# A minibinder against a DUF7793 domain-containing protein

The starting design was a 64-residue minibinder with two helices and a C-terminal loop, set against a DUF7793 domain-containing protein from Flavobacteriales. All structures and outcomes here were predicted by computer, and none was tested experimentally.

Target: MFFVEMPLIEHNKFSIDLIDNNFISLVINEGETIEAEDIHEIYAGYKLLVGENDYVVAVYANPFSSMSKKAREIAANEYSSPKRRKVALISNNLSHVIILSFFMNVNRPKTPIKIFKNEADAHAWLRT

Starting design: SERYKRLFKALKRIKELVDEEKEVAKAGGEDAEERLKEIRKEKYEIIDKVFEEHNVFGKYFLDN

Backbone model:
Amino acid sequence: MFFVEMPLIEHNKFSIDLIDNNFISLVINEGETIEAEDIHEIYAGYKLLVGENDYVVAVYANPFSSMSKKAREIAANEYSSPKRRKVALISNNLSHVIILSFFMNVNRPKTPIKIFKNEADAHAWLRT
Amino acid sequence: SERYKRLFKALKRIKELVDEEKEVAKAGGEDAEERLKEIRKEKYEIIDKVFEEHNVFGKYFLDN
């Protein structure tokens, strides 16, 4: 279970905070599904916190969190940006590790994406 | 388990489609655009099913 005490941005489904300058944490609450409108709100939150600077994101996916097909399409098509330098997904879910590791080997997304079981490894990678 | 057997079968099929997509795109030709649309449709349909069945959050970072 991932959570942020007193986040800079708090919504019913997620919270967004700064770990460091231009280093965003996104926590998706347990059991929540990110819909199309949520993607717009997430990226608006990113812009509020980092402006026009390059940034990295640590995404903490709590159990049973999900994203709708439309939300995935919007994130890929409308919010693909070179300013988002790296994304780390932090998850203990074995199938997430298998699936995302497969895609990193087969299809190299424009934004470097990696999945980690532990926070320390994710943060270290994001800072490189 | 049976969910993981379906997963590995789906990933194998996606790899085949990715490889075919690369070959068709490289070769080109009159029918390449239509063939690429067909390959991509099947590929993303399988990807969507995998992500849905396993509640994969991070798909939205994948290049399309």

The binder's helices lay along a largely hydrophobic target helix bearing Ile98, Ile99, Phe102 and Phe103, while its loop reached toward the target's Met67 and Arg72. Each candidate was made from, and compared with, the reference, meaning the best design so far.

## The helical face and the loop

The first candidate combined L7I and Y60F, and the predicted effect on affinity was detrimental. Binder Leu7 had rested on target Ile98 and Ile99, and binder Tyr60 on target Arg72. The candidate had no reliable pose, so its contacts were unknown. Either the shifted branch point of isoleucine or the missing hydroxyl could have been responsible.

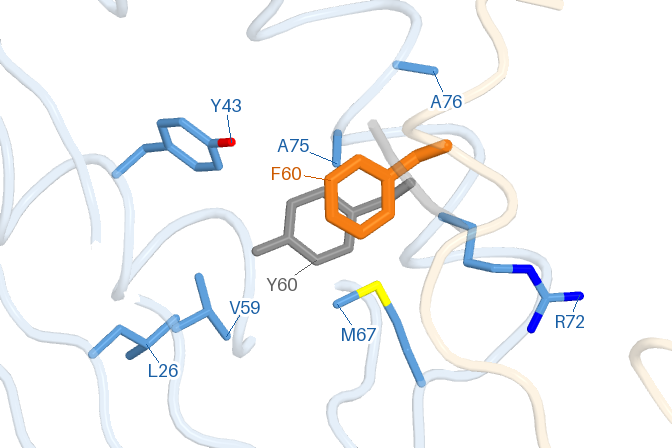
Y60F near target Met67, Arg72 and Ala75, with the old side chain gray, the new one orange and target residues blue. Dashes in these pictures mark polar contacts in a single prediction; the description keeps to bonds found in a majority of the models.

With Y4G and D63A introduced, predicted affinity fell sharply. Binder Tyr4 had covered target Ser95 and Ile98, whereas binder Asp63 had no steady partner. The model could not place this candidate with confidence. Glycine removes a packing surface and tends to loosen helices, making it the likelier cause, though it was not tested alone.

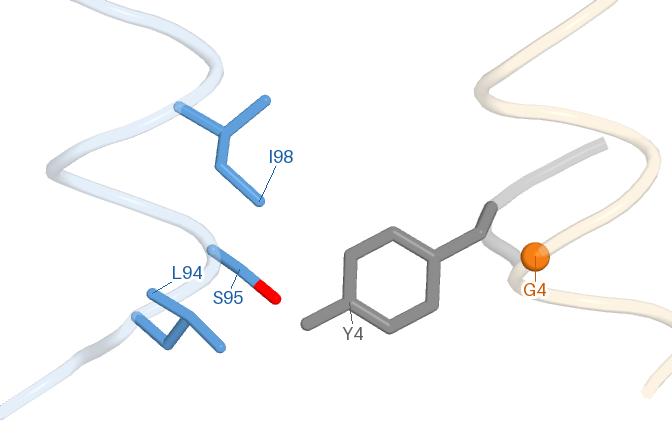
Y4G beside target Leu94, Ser95 and Ile98.

In this binder, L11V with F61Y greatly reduced predicted binding. Binder Leu11 had met target Phe102, and binder Phe61 had lain against target Arg84. No dependable pose emerged. Valine may have fallen short of the aromatic ring, or the added hydroxyl may have fitted poorly.

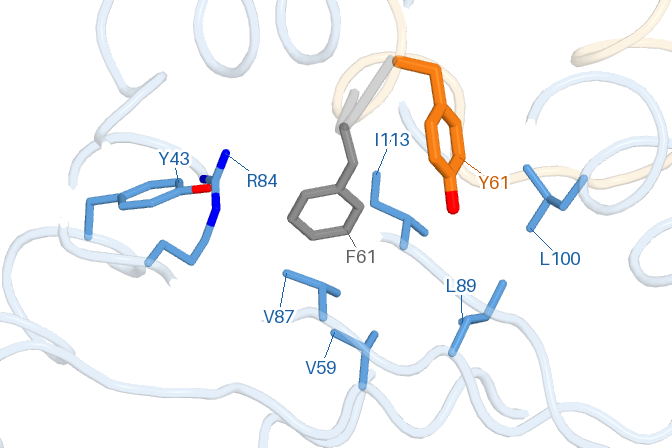
F61Y near target Arg84, Val87 and Leu100.

Introducing F51Q and D63A markedly decreased predicted affinity. Phe51, on the binder's second helix, had spanned target Ile99 and Phe103. The new pose was uncertain, but a polar amide would be a poor match for those hydrocarbon side chains. A contribution from D63A could not be excluded.

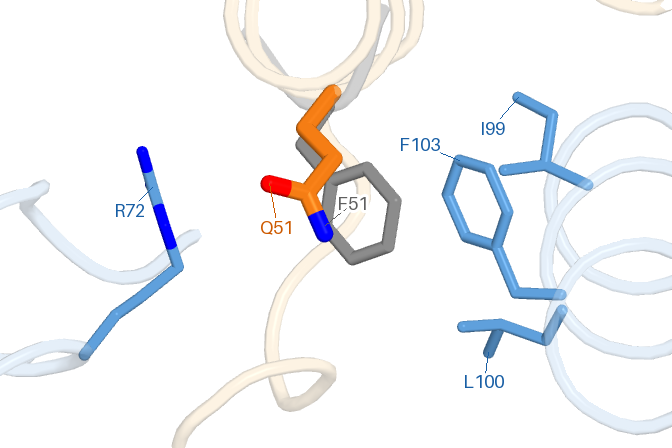
F51Q among target Arg72, Ile99 and Phe103.

## Along the target's hydrophobic helix

For V18W, essentially no effect on affinity was expected. Val18, on the binder's first helix, had touched target Val106, and tryptophan reached Phe103 and Asn107 as well. The position apparently had room for a large ring, but the broader contact brought no clear benefit, so valine stayed.

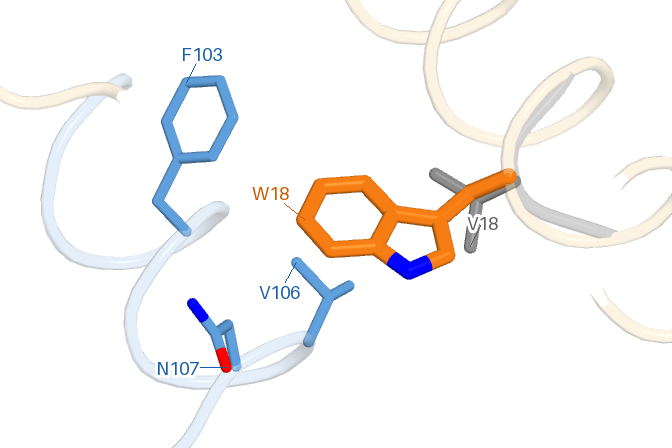
V18W beside target Phe103, Val106 and Asn107.

With L7R and K59R introduced, computed affinity dropped steeply. Binder Leu7 had sat against target Ile98 and Ile99, while Lys59 in the binder's loop only grazed target Arg72. No convincing pose was found. Burying a charge against two isoleucines would be costly, which pointed toward L7R without proving it responsible.

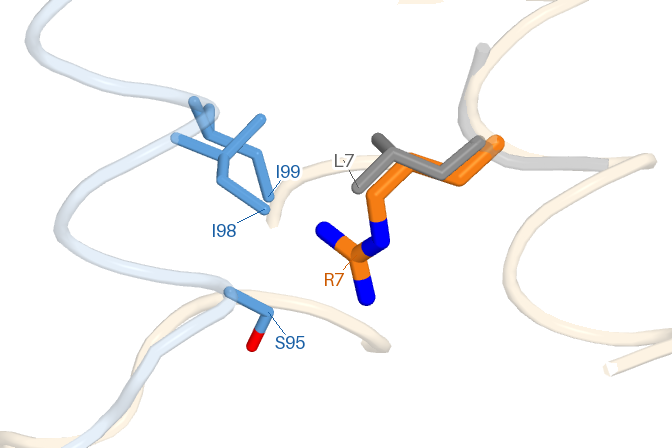
L7R beside target Ser95, Ile98 and Ile99.

Together, L11I and L62V strongly reduced predicted binding. The binder's Leu11 and Leu62 had contacted target Phe102 and Phe103, respectively, and the candidate's placement was unresolved. Both substitutions preserved hydrophobicity but moved the branch closer to the backbone, suggesting that shape mattered at one or both positions.

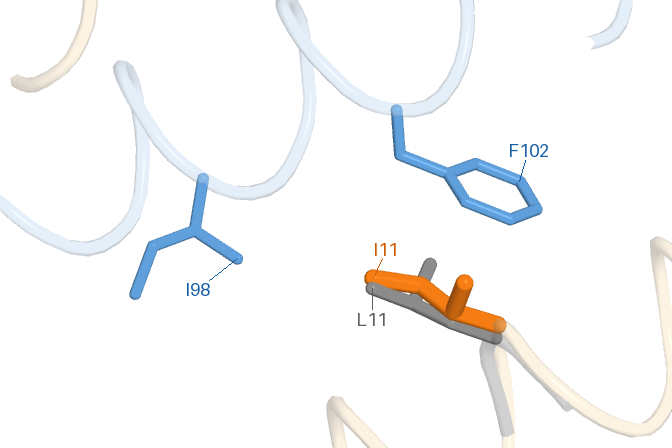
L11I beside target Ile98 and Phe102.

Introducing F51R and F61L lowered predicted affinity by a large margin. Binder Phe51 lost the ring that had met target Ile99 and Phe103, and binder Phe61 the ring that had met target Arg84. Without a trustworthy pose, their effects could not be separated, although arginine seemed ill suited to the nonpolar patch, which also lay near target Arg72.

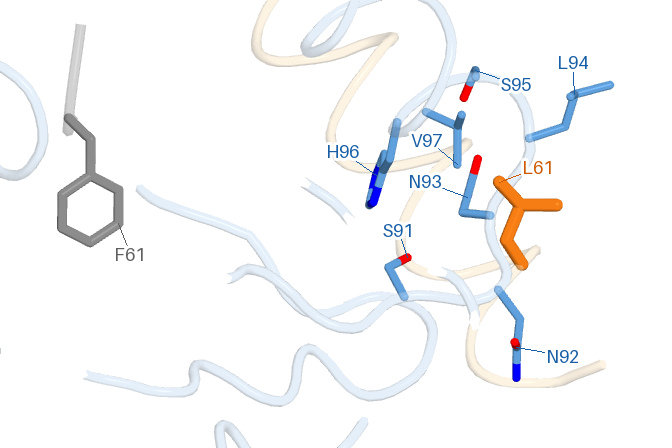
F61L shown with target Asn93, Leu94, Ser95 and His96.

The predicted effect of F51V alone was detrimental. Valine kept the binder position hydrophobic, yet no reliable pose remained. It was probably too small to span target Ile99 and Phe103. Along with the glutamine and arginine candidates, this suggested a need for a large nonpolar side chain.

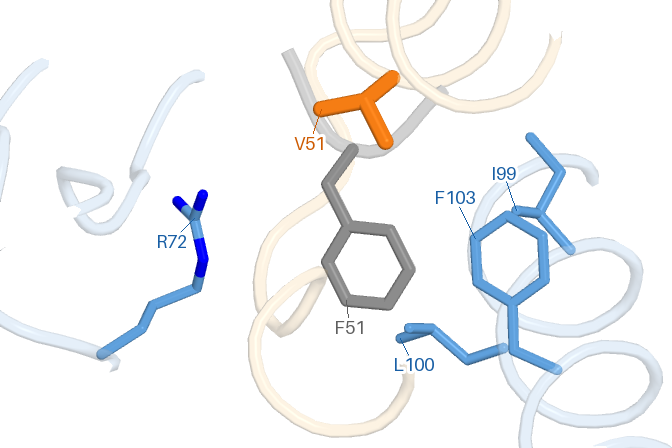
F51V near target Ile99, Leu100 and Phe103.

## The loop and the first helix

With K59P introduced, predicted affinity rose substantially, and this candidate became the reference. Where the binder's lysine had merely brushed target Arg72, proline nestled against Arg72, Ala75 and Ala76. Binder Phe51 also gained contact with Arg72, and binder Asp63 formed a hydrogen bond to target Ser80, while binder Val56 left target Leu100. Proline plausibly stiffened the loop, suited the small alanines and removed a positive charge beside the arginine.

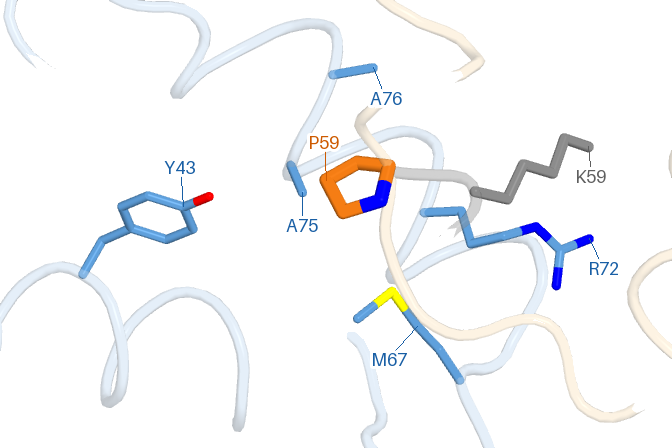
K59P beside target Arg72, Ala75 and Ala76.

In the new reference, L11Y severely reduced predicted binding. Binder Leu11 had packed against target Phe102, and with tyrosine the model found no dependable pose. An aromatic partner for phenylalanine can be favorable, but here the larger, hydroxyl-bearing ring may not have fitted.

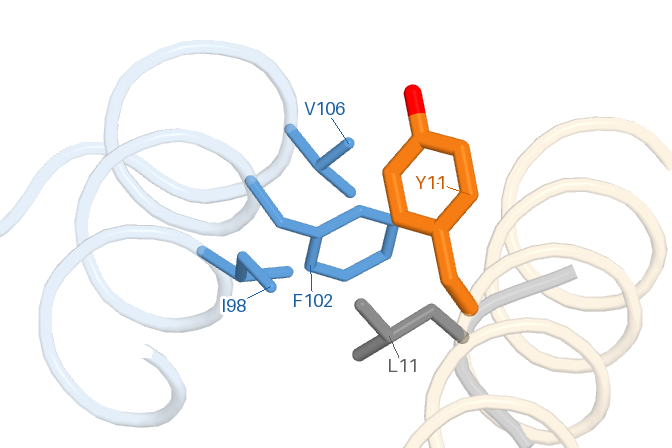
L11Y near target Ile98, Phe102 and Val106.

Introducing L11Q also greatly decreased predicted affinity. Glutamine offered target Phe102 a polar group in place of a hydrocarbon, and the pose was again uncertain. With the tyrosine result and the less conclusive valine and isoleucine pairs, this suggested that binder position 11 needed both the shape and the hydrophobicity of leucine.

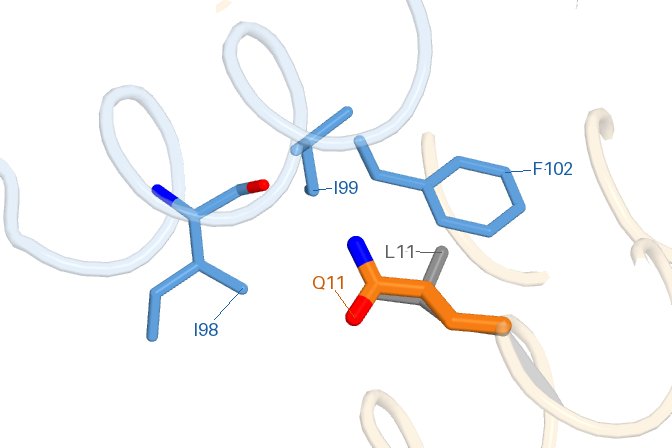
L11Q near target Ile98, Ile99 and Phe102.

For Y4A with L7V, the expected effect on affinity was strongly detrimental. In this reference, binder Tyr4 lay on target Leu94 and Ile98, and binder Leu7 on target Ile98 and Ile99. The candidate could not be placed reliably. Shortening both side chains probably left that end of the target helix poorly covered.

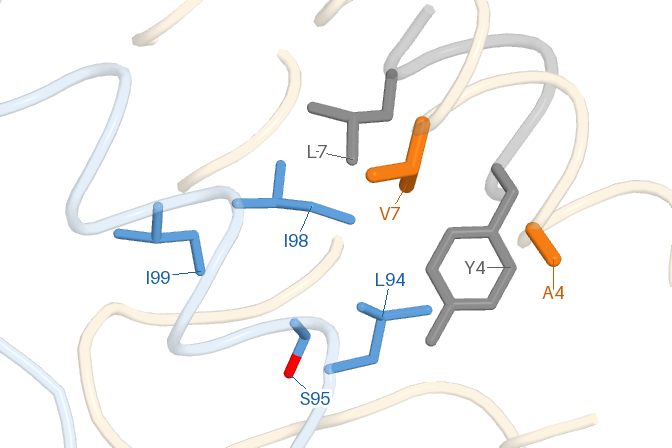
L7V and Y4A beside target Leu94, Ile98 and Ile99.

With F57P and G58M introduced, predicted affinity rose, and both were carried forward. Binder Phe57 had contacted target Ile28, Ala61, Ser66 and Met67, whereas proline sat against Ser66 and His96. Binder Gly58 had only skimmed target Met67 and Arg72, but methionine reached the target's strand residues Val59 and Leu89. Binder Tyr60 gained target Glu73, while the Val56 contact with target Ile99 and the Asp63 bond to target Ser80 disappeared. Proline may have shaped the loop while methionine took over the hydrophobic anchoring, but neither was tested separately.

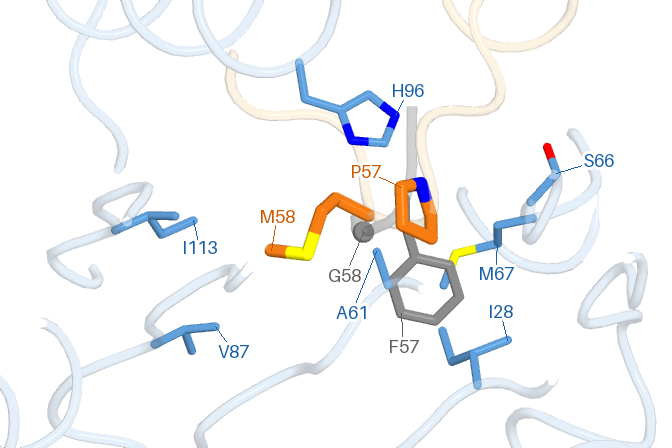
F57P and G58M among target Ile28, Ser66, Met67 and His96.

## Around the second helix

In this binder, A27K with E52D boosted predicted binding, giving a new reference. Binder position 27 had no steady target contact before or after. Binder Glu52 had none either, but the shorter aspartate formed a salt bridge with target Arg72, while binder Asp48 lost its bridge to target Lys69. Better placement of the negative charge was a plausible explanation, although an indirect effect of A27K remained possible.

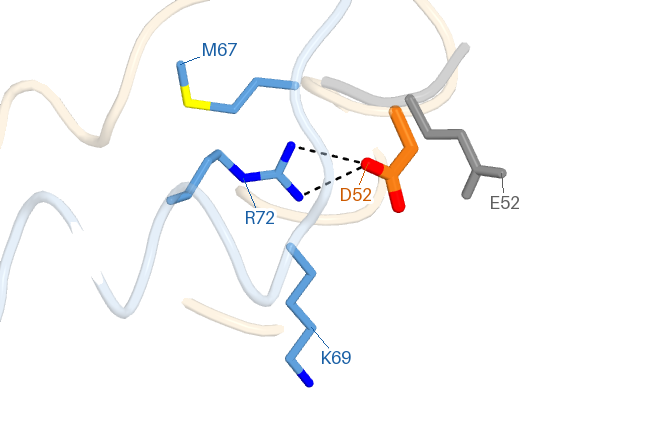
E52D near target Met67, Lys69 and Arg72.

Introducing I47S and F61N decreased predicted affinity. At binder position 47, serine still touched target Phe103, as isoleucine had. Binder Phe61, by now seated against target Leu100, Phe103 and Ile113, gave way to an asparagine that only glanced off target Ala76 and Asn107. Binder Asp48 regained its bridge to target Lys69, and binder Val56 and Pro57 picked up target Ile99 and Leu89, respectively. These gains apparently did not offset the lost hydrophobic packing, though the two substitutions' shares were unknown.

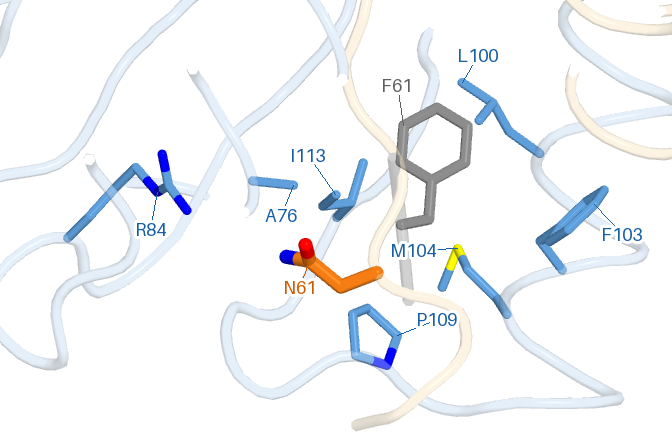
F61N near target Leu100, Phe103 and Ile113.

## The interface as a whole

The best design carried A27K, E52D, F57P, G58M and K59P. It had a confidently modelled interface and was predicted to bind far better than the starting design.

Final design: SERYKRLFKALKRIKELVDEEKEVAKKGGEDAEERLKEIRKEKYEIIDKVFDEHNVPMPYFLDN

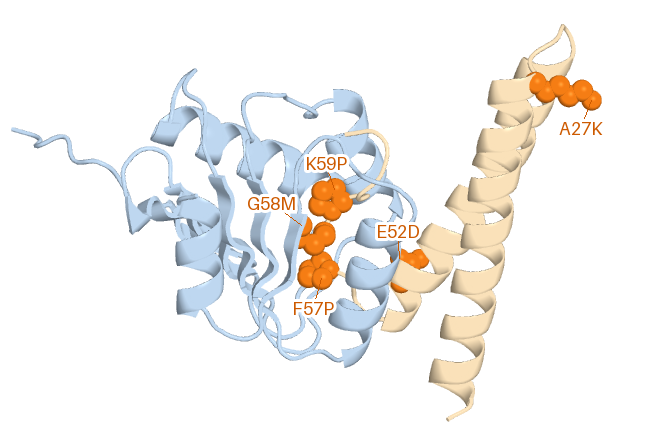
The final complex, with the target pale blue, the binder pale orange and side chains that differ from the start as orange spheres.

The predictions favored close-fitting hydrophobic cover for the target helix: binder Leu11 on target Phe102, and binder Phe51 across target Ile99 and Phe103. Paired substitutions suggested keeping binder Tyr4 and Leu7 over target Ile98, and the aromatic Phe61 against target Leu100, Phe103 and Ile113. In the binder's loop, the predictions favored Pro59 most clearly, followed by Pro57 together with a long, nonpolar Met58. An aspartate at binder position 52, facing target Arg72, also appeared helpful.

They disfavored polar, charged, shortened or differently branched side chains at the hydrophobic anchors. Extra bulk offered no shortcut, since it was predicted to be neutral at binder position 18 and harmful at position 11.